Interviewer: The target is an archaeal zinc-binding protein: MVRNVNENSQKENEKEILLVSCSGASNTGTLSDCVVRELVNENPKKYKLLCLPALALGRKNAMESLKNASHIIVLDGCAMKCATQILQEKGRSPDVSIELAKDCGIKKNMIPTCEKEDVKKIKELVKRATENW

The starting design is an antibody Fv: VH: EVQLVESGGGLVQPGGSLRLSCAASGYSIDDGGIHWVRQAPGKGLEWIGGIWPAFRLPIFSPKFKGRFTISADTSKNTAYLQMNSLRAEDTAVYYCAREEGLFTFGYWGQGTLVTVSS VL: DIQMTQSPSSLSASVGDRVTITCRASSSDEDTYYHWYQQKPGKAPKLLIYSASNLQSGVPSRFSGSRSGTDFTLTISSLQPEDFATYYCQQDDSKDLTVTFGQGTKVEIK

Computed backbone of the complex, before any changes:
């Protein structure tokens, strides 16, 4: 067992922010997916994407990521908050749980597209809300 | 149905401080951002800043950063604008506004007048 | 930090006239929202047009908005007595999360 590898993983996990999106069918569900993926692509050392289906199935790597993350942000598209509920069923409450339609004042529709201006603004809101983490 | 009511305006001397309140009804202030916009007599609209209570995140126009603070108390369904080191040029009607989409101000209060004068 | 130029600063028009108000951004940032507001004396602003061309609920169809590059236009197709007011454009900057209003256009009765 290599202790240096384990210590490096814990140090990286202590700084890692786990991003979870509902990735639902609405514009706001699609927006949740777009935002989290762009954040991870922009800073993969800080942001890590959680596979929500894997977590729902209780897959080992998803459960371990959930347990070891220092902070968790969930973006849900609507009031059902499916991603938040799945996290809670697996024993972890998110540090920030955002319902995009309600909390960002975005009018919900069933067109599965990402408005570029919304993605940019929500990314910036998340980055500023987490800059001291 | 949705209403925003500003209060706390009045006469204040230069260098003084004042806190404005924006009492919301008909919705929860957790629902989107709530912003402050001012208008000096005979002048145009000027954005001060806003807050997204769900993110606990205030954002300010660079002009006002450092002198003004925006906060929200969700238990009272009220947002606040704390203004410090007031100057004569801060004399204006101060409005609060609720978003209907990011930075889309669909609802406005009636405004409260702040006069900064010796 | 985007500069906004709204023109004209004032205009005189008659009932039935077609009125056009223009707002120009200093740079083309296609990722920003553009909105239009109407304000009558002693009243709060009222949202007319959001995201350049979408009509707010309850706003008469004689109001329309359009975008061409950095030029944003509010048009009133047939001016009515209740339309004499001051009009403001708004621009949002996605990078800085900031809002800028144009200087305003006062539409007066001729």

Where do they meet?

Designer: At a largely helical site, where target Ile98, Cys104, Leu125 and Ala129 form a hydrophobic patch bordered by charged residues, including Lys102, Asp103, Glu117, Lys120, Lys121 and Arg128. Binder residues are marked VH or VL, and numbering runs sequentially along each chain. Every structure and change in binding here is predicted, not measured.

Interviewer: What does VH Asp31→Asn do?

Designer: It is predicted to be harmless, with no real gain. In CDR-H1, the aspartate forms a salt bridge with target Lys102 but sits near the like-charged Asp103. Asparagine still rests against the lysine, so losing attraction and repulsion together may balance out. The starting sequence remains the working design.

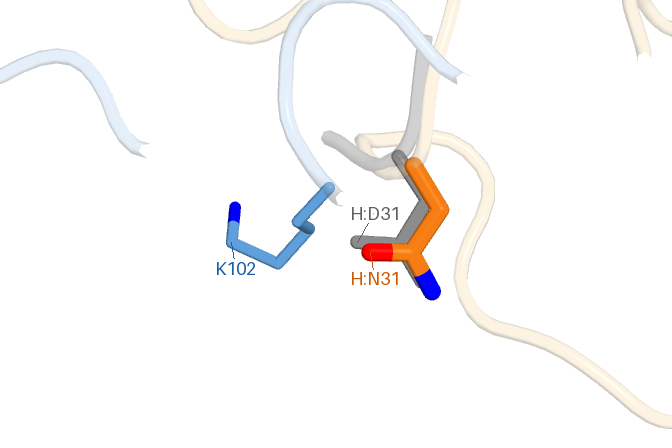
VH Asp31→Asn beside target Lys102, with the old side chain gray, the new one orange and the target blue. Here and below, any dashes link polar atoms that lie close in one sampled model; the discussion ignores those that don't recur across predictions.

Interviewer: And VH Phe55→Ile + VL Ser94→Gln?

Designer: Predicted affinity falls sharply, and neither is kept. VH Phe55 in CDR-H2 covers target Ile98, Cys104, Leu125, Val126 and Ala129, while VL Ser94 in CDR-L3 meets target Lys120 and Lys121. The variant cannot be placed reliably. Isoleucine may cover too little, or glutamine may crowd the lysines.

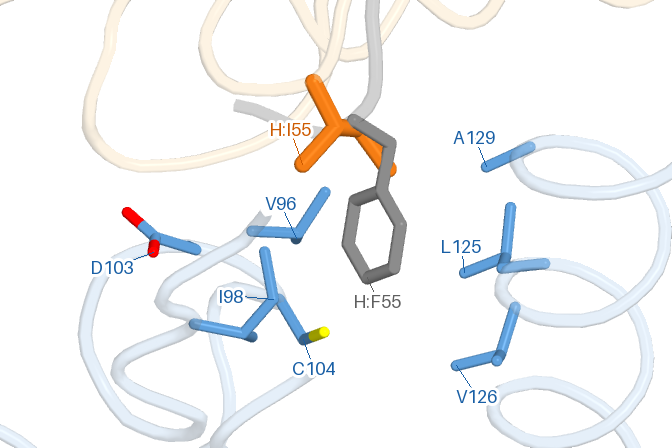
VH Phe55→Ile, overlaid on the earlier pose, among target Ile98, Cys104, Leu125 and Ala129.

Interviewer: How about VH Ala54→Gly + VH Phe103→Tyr?

Designer: The pair is predicted to be very harmful and is dropped. VH Ala54 lies against target Asp103, and VH Phe103 in CDR-H3 against target Lys121. Glycine removes a methyl group and tyrosine adds a hydroxyl, but without a dependable model of this complex, the cause stays open.

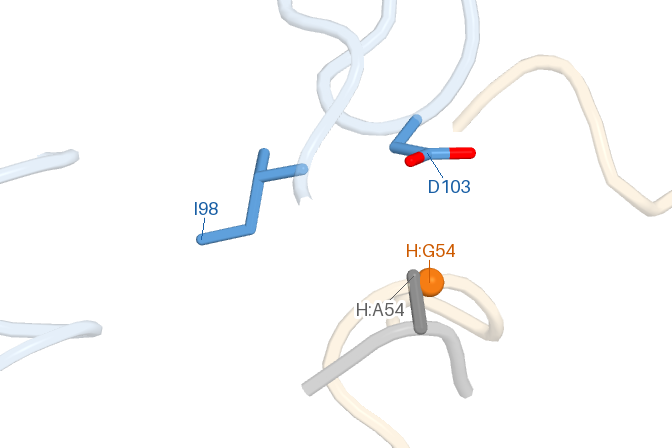
VH Ala54→Gly near target Ile98 and Asp103.

Interviewer: What happens with VH Gly32→Glu + VH Phe103→Thr?

Designer: The modelled interaction gets much weaker, so the working design stands. VH Gly32 makes backbone hydrogen bonds with target Lys102 and Asp103. The new arrangement is uncertain, but glutamate could repel that aspartate, and threonine lacks the ring that meets target Lys121.

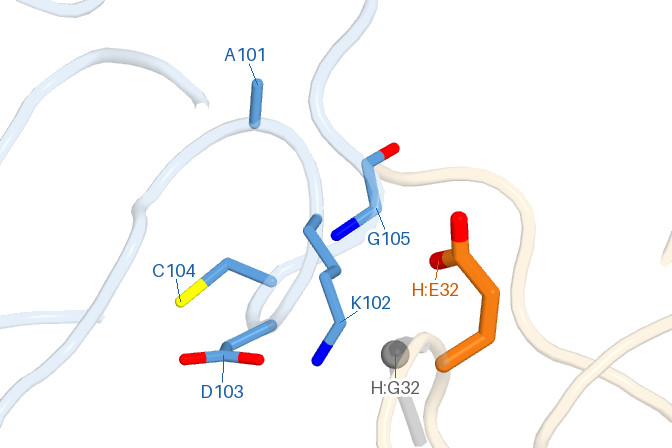
VH Gly32→Glu, overlaid on the earlier pose, beside target Lys102, Asp103 and Cys104.

Interviewer: And VL Asp92→Gln?

Designer: Predicted affinity falls steeply, and the aspartate stays. From CDR-L3 it forms a salt bridge with target Lys121, whereas the glutamine design finds no convincing binding position. The lost negative charge is a likely cause, although glutamine is also longer.

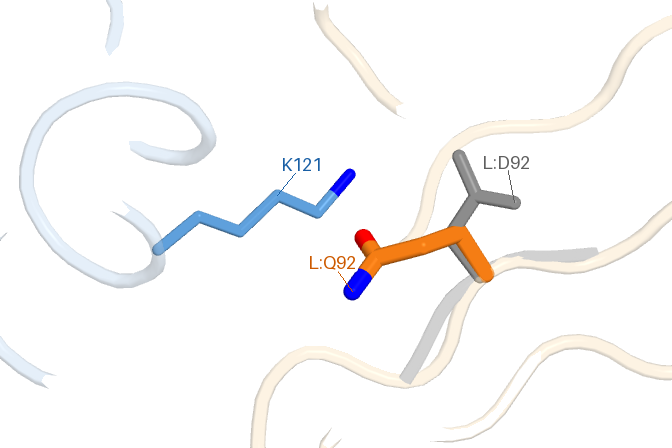
VL Asp92→Gln, overlaid on the earlier pose, with target Lys121.

Interviewer: What about VH Trp52→Tyr + VH Leu102→Ser?

Designer: This is predicted to be very harmful and is set aside. VH Trp52 contacts target Leu125, and VH Leu102 in CDR-H3 nestles among target Cys104, Lys121 and Ile122. Small, polar serine would probably fill that space poorly, but the new geometry is unresolved and either replacement could contribute.

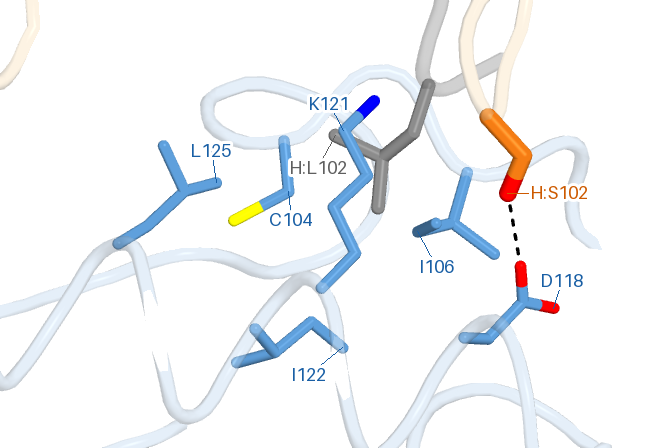
VH Leu102→Ser among target Cys104, Lys121, Ile122 and Leu125.

Interviewer: And VH Trp52→His + VH Leu102→Gly?

Designer: The modelled interaction again gets far weaker, and neither is retained. No trustworthy complex emerges. Histidine shrinks the ring beside target Leu125 and glycine removes the leucine side chain altogether, so lost hydrophobic contact is a plausible explanation.

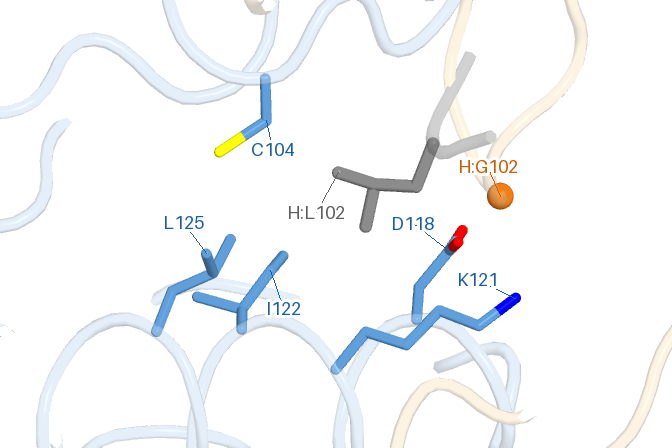
VH Leu102→Gly, overlaid on the earlier pose, among target Cys104, Lys121, Ile122 and Leu125.

Interviewer: How does VL Asp92→Glu + VL Ser94→Ala fare?

Designer: Predicted affinity rises greatly, and both enter the working design. Glutamate keeps the salt bridge with target Lys121. It is about as long as glutamine, which supports charge as the requirement there. Where serine pressed against target Lys120 and Lys121, alanine only grazes Lys121 and Glu124.

Elsewhere, VH Leu102 reaches target Leu125, VH Arg56 hydrogen-bonds to the backbone of target Asp95, and VL Glu30 gains a backbone hydrogen bond with target Lys120. The backbone bonds from VH Gly32 to target Lys102 and VH Gly101 to target Gly105 disappear. This resettling may explain the gain, but neither replacement can be credited alone.

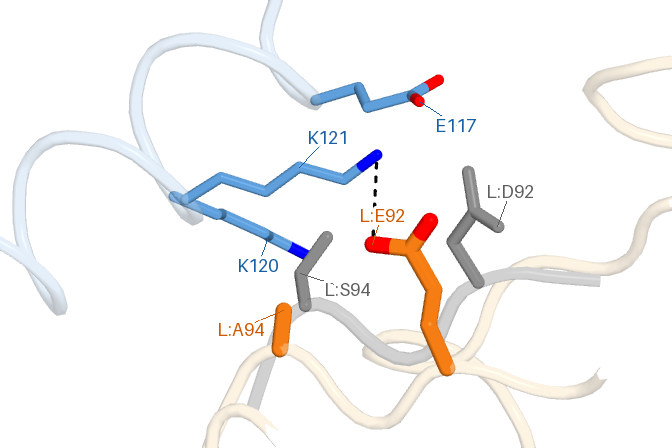
VL Asp92→Glu + VL Ser94→Ala with target Glu117, Lys120 and Lys121.

Interviewer: What does VH Leu57→Gln do?

Designer: It is predicted to be highly harmful, so leucine stays. This CDR-H2 residue lies against target Leu125 and Arg128. The variant has no reliable placement, but a polar amide probably suits the edge of the hydrophobic patch poorly.

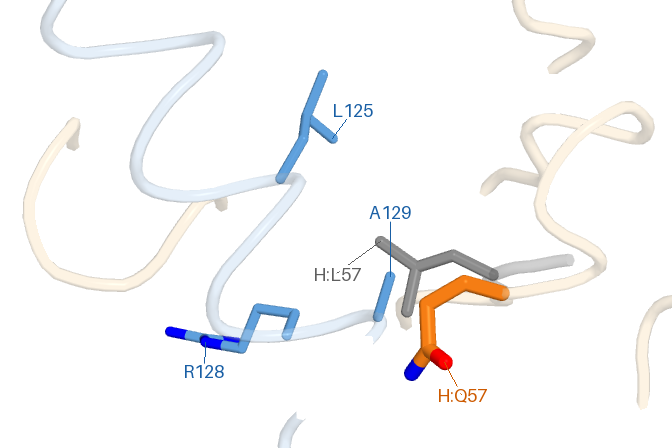
VH Leu57→Gln, overlaid on the earlier pose, near target Leu125, Arg128 and Ala129.

Interviewer: And VH Gly32→Val + VH Gly101→Ser?

Designer: The modelled interaction gets stronger, and both are carried forward. VH Gly32 was brushing target Lys102 and Asp103, and valine extends that light contact to Cys104 and Gly105. Serine skims target Cys104 and Gly105 just as its predecessor did. VH Leu102 also gains a backbone hydrogen bond with target Cys104. Replacing flexible glycines may steady the loops, though their separate effects are unknown.

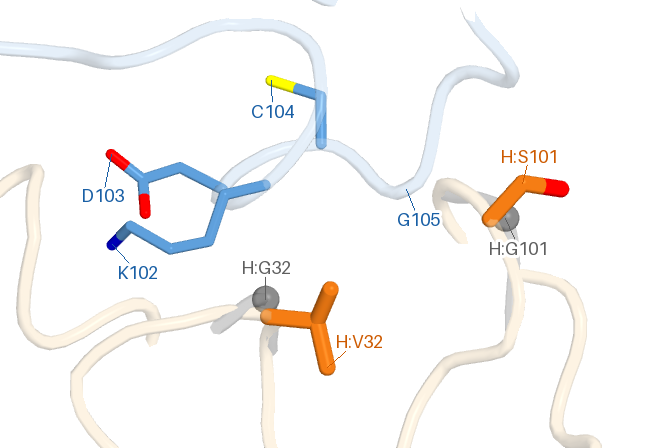
VH Gly32→Val + VH Gly101→Ser along target Lys102, Asp103, Cys104 and Gly105.

Interviewer: What about VH Asp31→Gly?

Designer: It is predicted to be helpful and joins the working design. Glycine gives up the salt bridge with target Lys102 and the repulsion from Asp103, leaving only faint contact. VH Asp30 gains a backbone hydrogen bond with that lysine, while VL Glu30 loses a salt bridge with target Lys116. Asparagine also removed the charge, without benefit in the starting design, so glycine's size or backbone freedom may matter, perhaps together with the new valine next door.

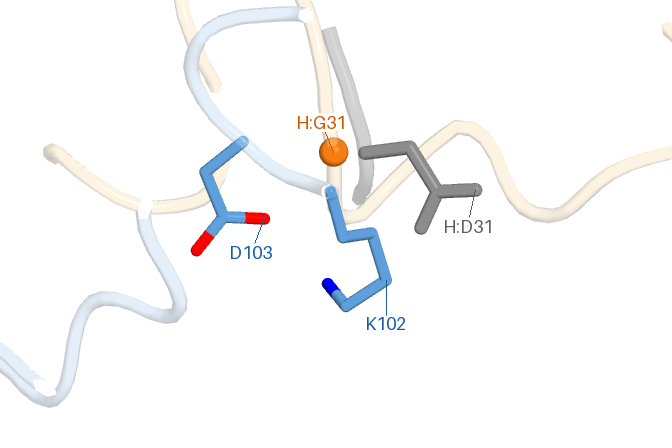
VH Asp31→Gly beside target Lys102 and Asp103.

Interviewer: How does VH Trp52→Tyr + VL Tyr33→Phe compare?

Designer: Predicted affinity holds about level, and the working design is unchanged. Tyrosine takes over tryptophan's contact with target Leu125, and phenylalanine in CDR-L1 keeps those with target Glu117 and Lys121. That points toward VH Leu102→Ser as the trouble in the earlier pairing, although the surrounding design has since changed.

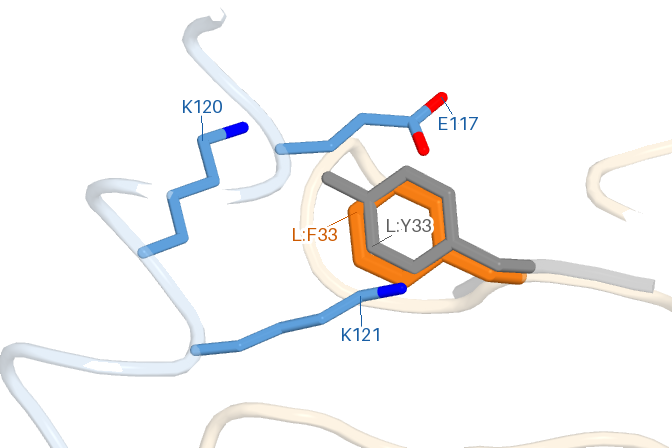
VL Tyr33→Phe with target Glu117, Lys120 and Lys121.

Interviewer: And VH Ile34→Leu + VL Asp31→Ser?

Designer: Together they are predicted to be harmless, but they are not adopted. Neither side chain at VH position 34 contacts the target consistently. Serine trades the VL Asp31 salt bridge with target Lys120 for a glancing touch, suggesting that this bridge is dispensable.

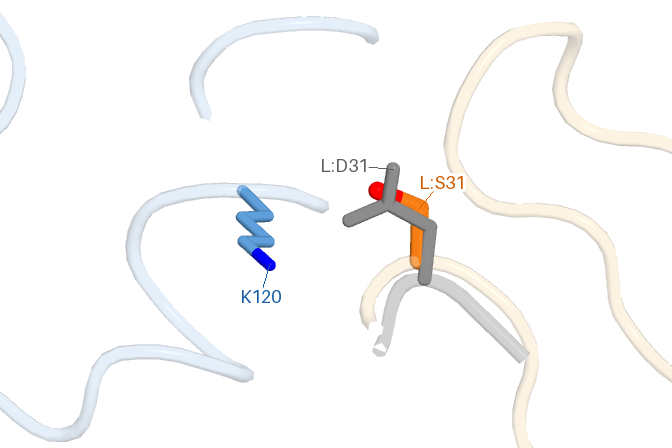
VL Asp31→Ser beside target Lys120.

Interviewer: What does VL Tyr33→Phe do alone?

Designer: The modelled interaction stays about as strong, and tyrosine remains. Either ring rests against target Glu117 and Lys121, so the hydroxyl appears to add little.

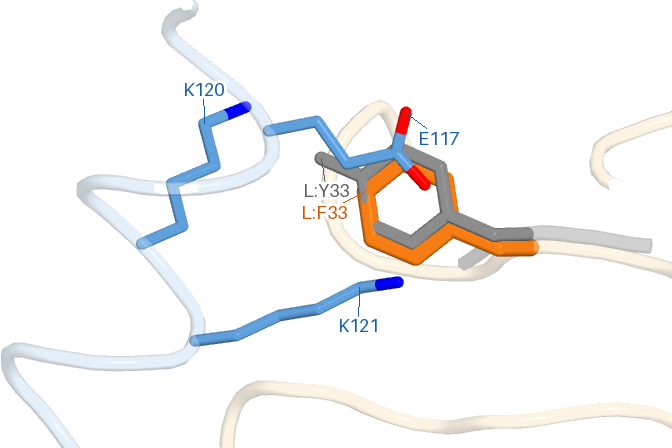
VL Tyr33→Phe near target Glu117, Lys120 and Lys121.

Interviewer: And VH Trp52→His alone?

Designer: Predicted affinity falls, so tryptophan stays. Histidine still meets target Leu125, but it is smaller and more polar than tryptophan or tyrosine and may cover it less well. Other contacts shift too: VH Asp30 swaps its backbone hydrogen bond with target Lys102 for a salt bridge, and VL Glu92 comes near the like-charged target Glu117.

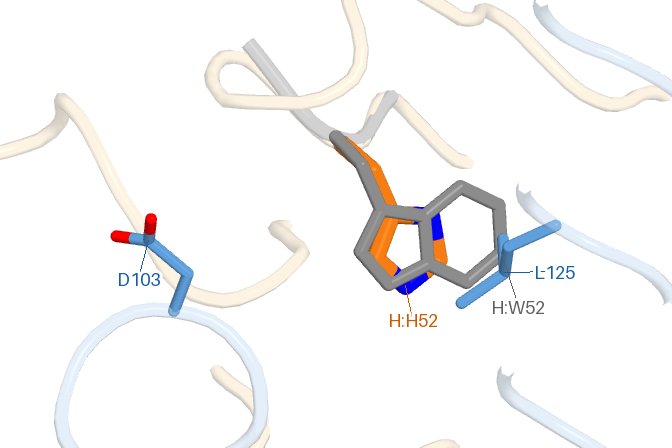
VH Trp52→His with target Asp103 and Leu125.

Interviewer: What about VH Ile59→Phe + VL Tyr33→Asn?

Designer: The pair is predicted to be harmful and is left out. Phenylalanine keeps isoleucine's contact with target Arg128. Asparagine hydrogen-bonds to target Glu117 but gives up the ring's packing against it and Lys121. Meanwhile VH Phe55 shifts from target Ala129 to Val126, and backbone hydrogen bonds with target Lys102 and Lys120 go. Either the missing VL ring or the added VH bulk could be responsible.

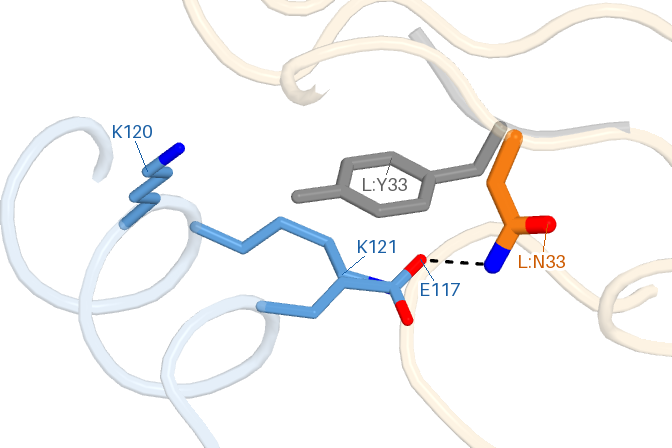
VL Tyr33→Asn with target Glu117, Lys120 and Lys121.

Interviewer: And VL Ser51→Asn + VL Ala94→Asn?

Designer: The modelled interaction gets much weaker, and neither is kept. In CDR-L2, VL Asn51 preserves serine's hydrogen bond with target Glu117. VL Asn94 presses on target Lys121, which alanine only brushed, while VL Glu92 loses its packing against that lysine and VL Glu30 its backbone bond with target Lys120. Crowding is possible, but the contacts do not clearly explain so large a loss.

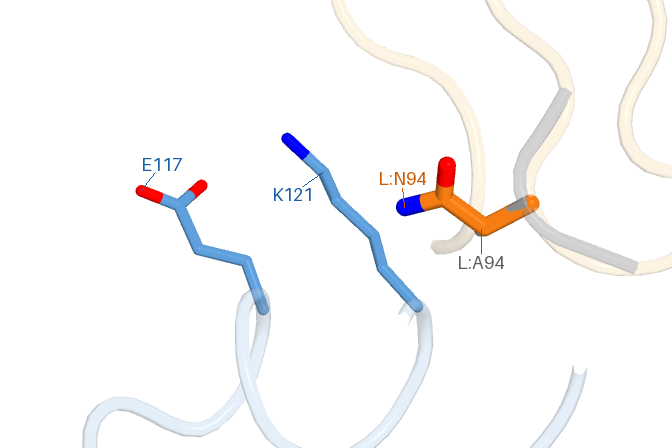
VL Ala94→Asn near target Glu117 and Lys121.

Interviewer: Which design comes out best overall?

Designer: The working design, carrying VH Asp31→Gly + VH Gly32→Val + VH Gly101→Ser + VL Asp92→Glu + VL Ser94→Ala. Its predicted affinity is far above the start, and its interface is modelled with confidence.

Its sequence is: VH: EVQLVESGGGLVQPGGSLRLSCAASGYSIDGVGIHWVRQAPGKGLEWIGGIWPAFRLPIFSPKFKGRFTISADTSKNTAYLQMNSLRAEDTAVYYCAREESLFTFGYWGQGTLVTVSS VL: DIQMTQSPSSLSASVGDRVTITCRASSSDEDTYYHWYQQKPGKAPKLLIYSASNLQSGVPSRFSGSRSGTDFTLTISSLQPEDFATYYCQQEDAKDLTVTFGQGTKVEIK

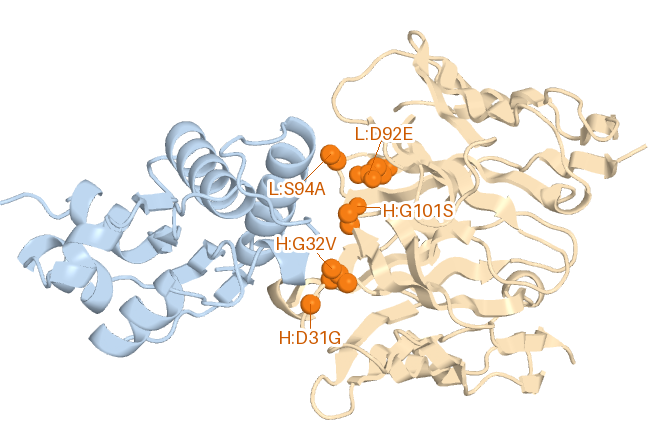
The whole final complex, with the target pale blue, the binder pale orange and side chains that differ from the start as orange spheres.

Interviewer: So what does this target want from a binder?

Designer: The predictions favor hydrophobic cover around target Cys104 and Leu125, supplied by VH Phe55, VH Leu57, VH Leu102 and a large aromatic, tryptophan or tyrosine, at VH position 52. They also favor an acid at VL position 92 facing target Lys121, best as glutamate paired with a small alanine at VL position 94. Either tyrosine or phenylalanine serves at VL position 33. Along target Lys102 to Gly105, they prefer VH Gly31 with the pair VH Val32 and VH Ser101.

The clearest things to avoid are a neutral amide at VL position 92, glutamine at VH position 57 and histidine at VH position 52. Less certainly, because the evidence comes from paired replacements, the predictions disfavor shrinking VH Phe55 or VH Leu102, putting an acid at VH position 32, removing the ring at VL position 33, or placing a bulkier amide at VL position 94.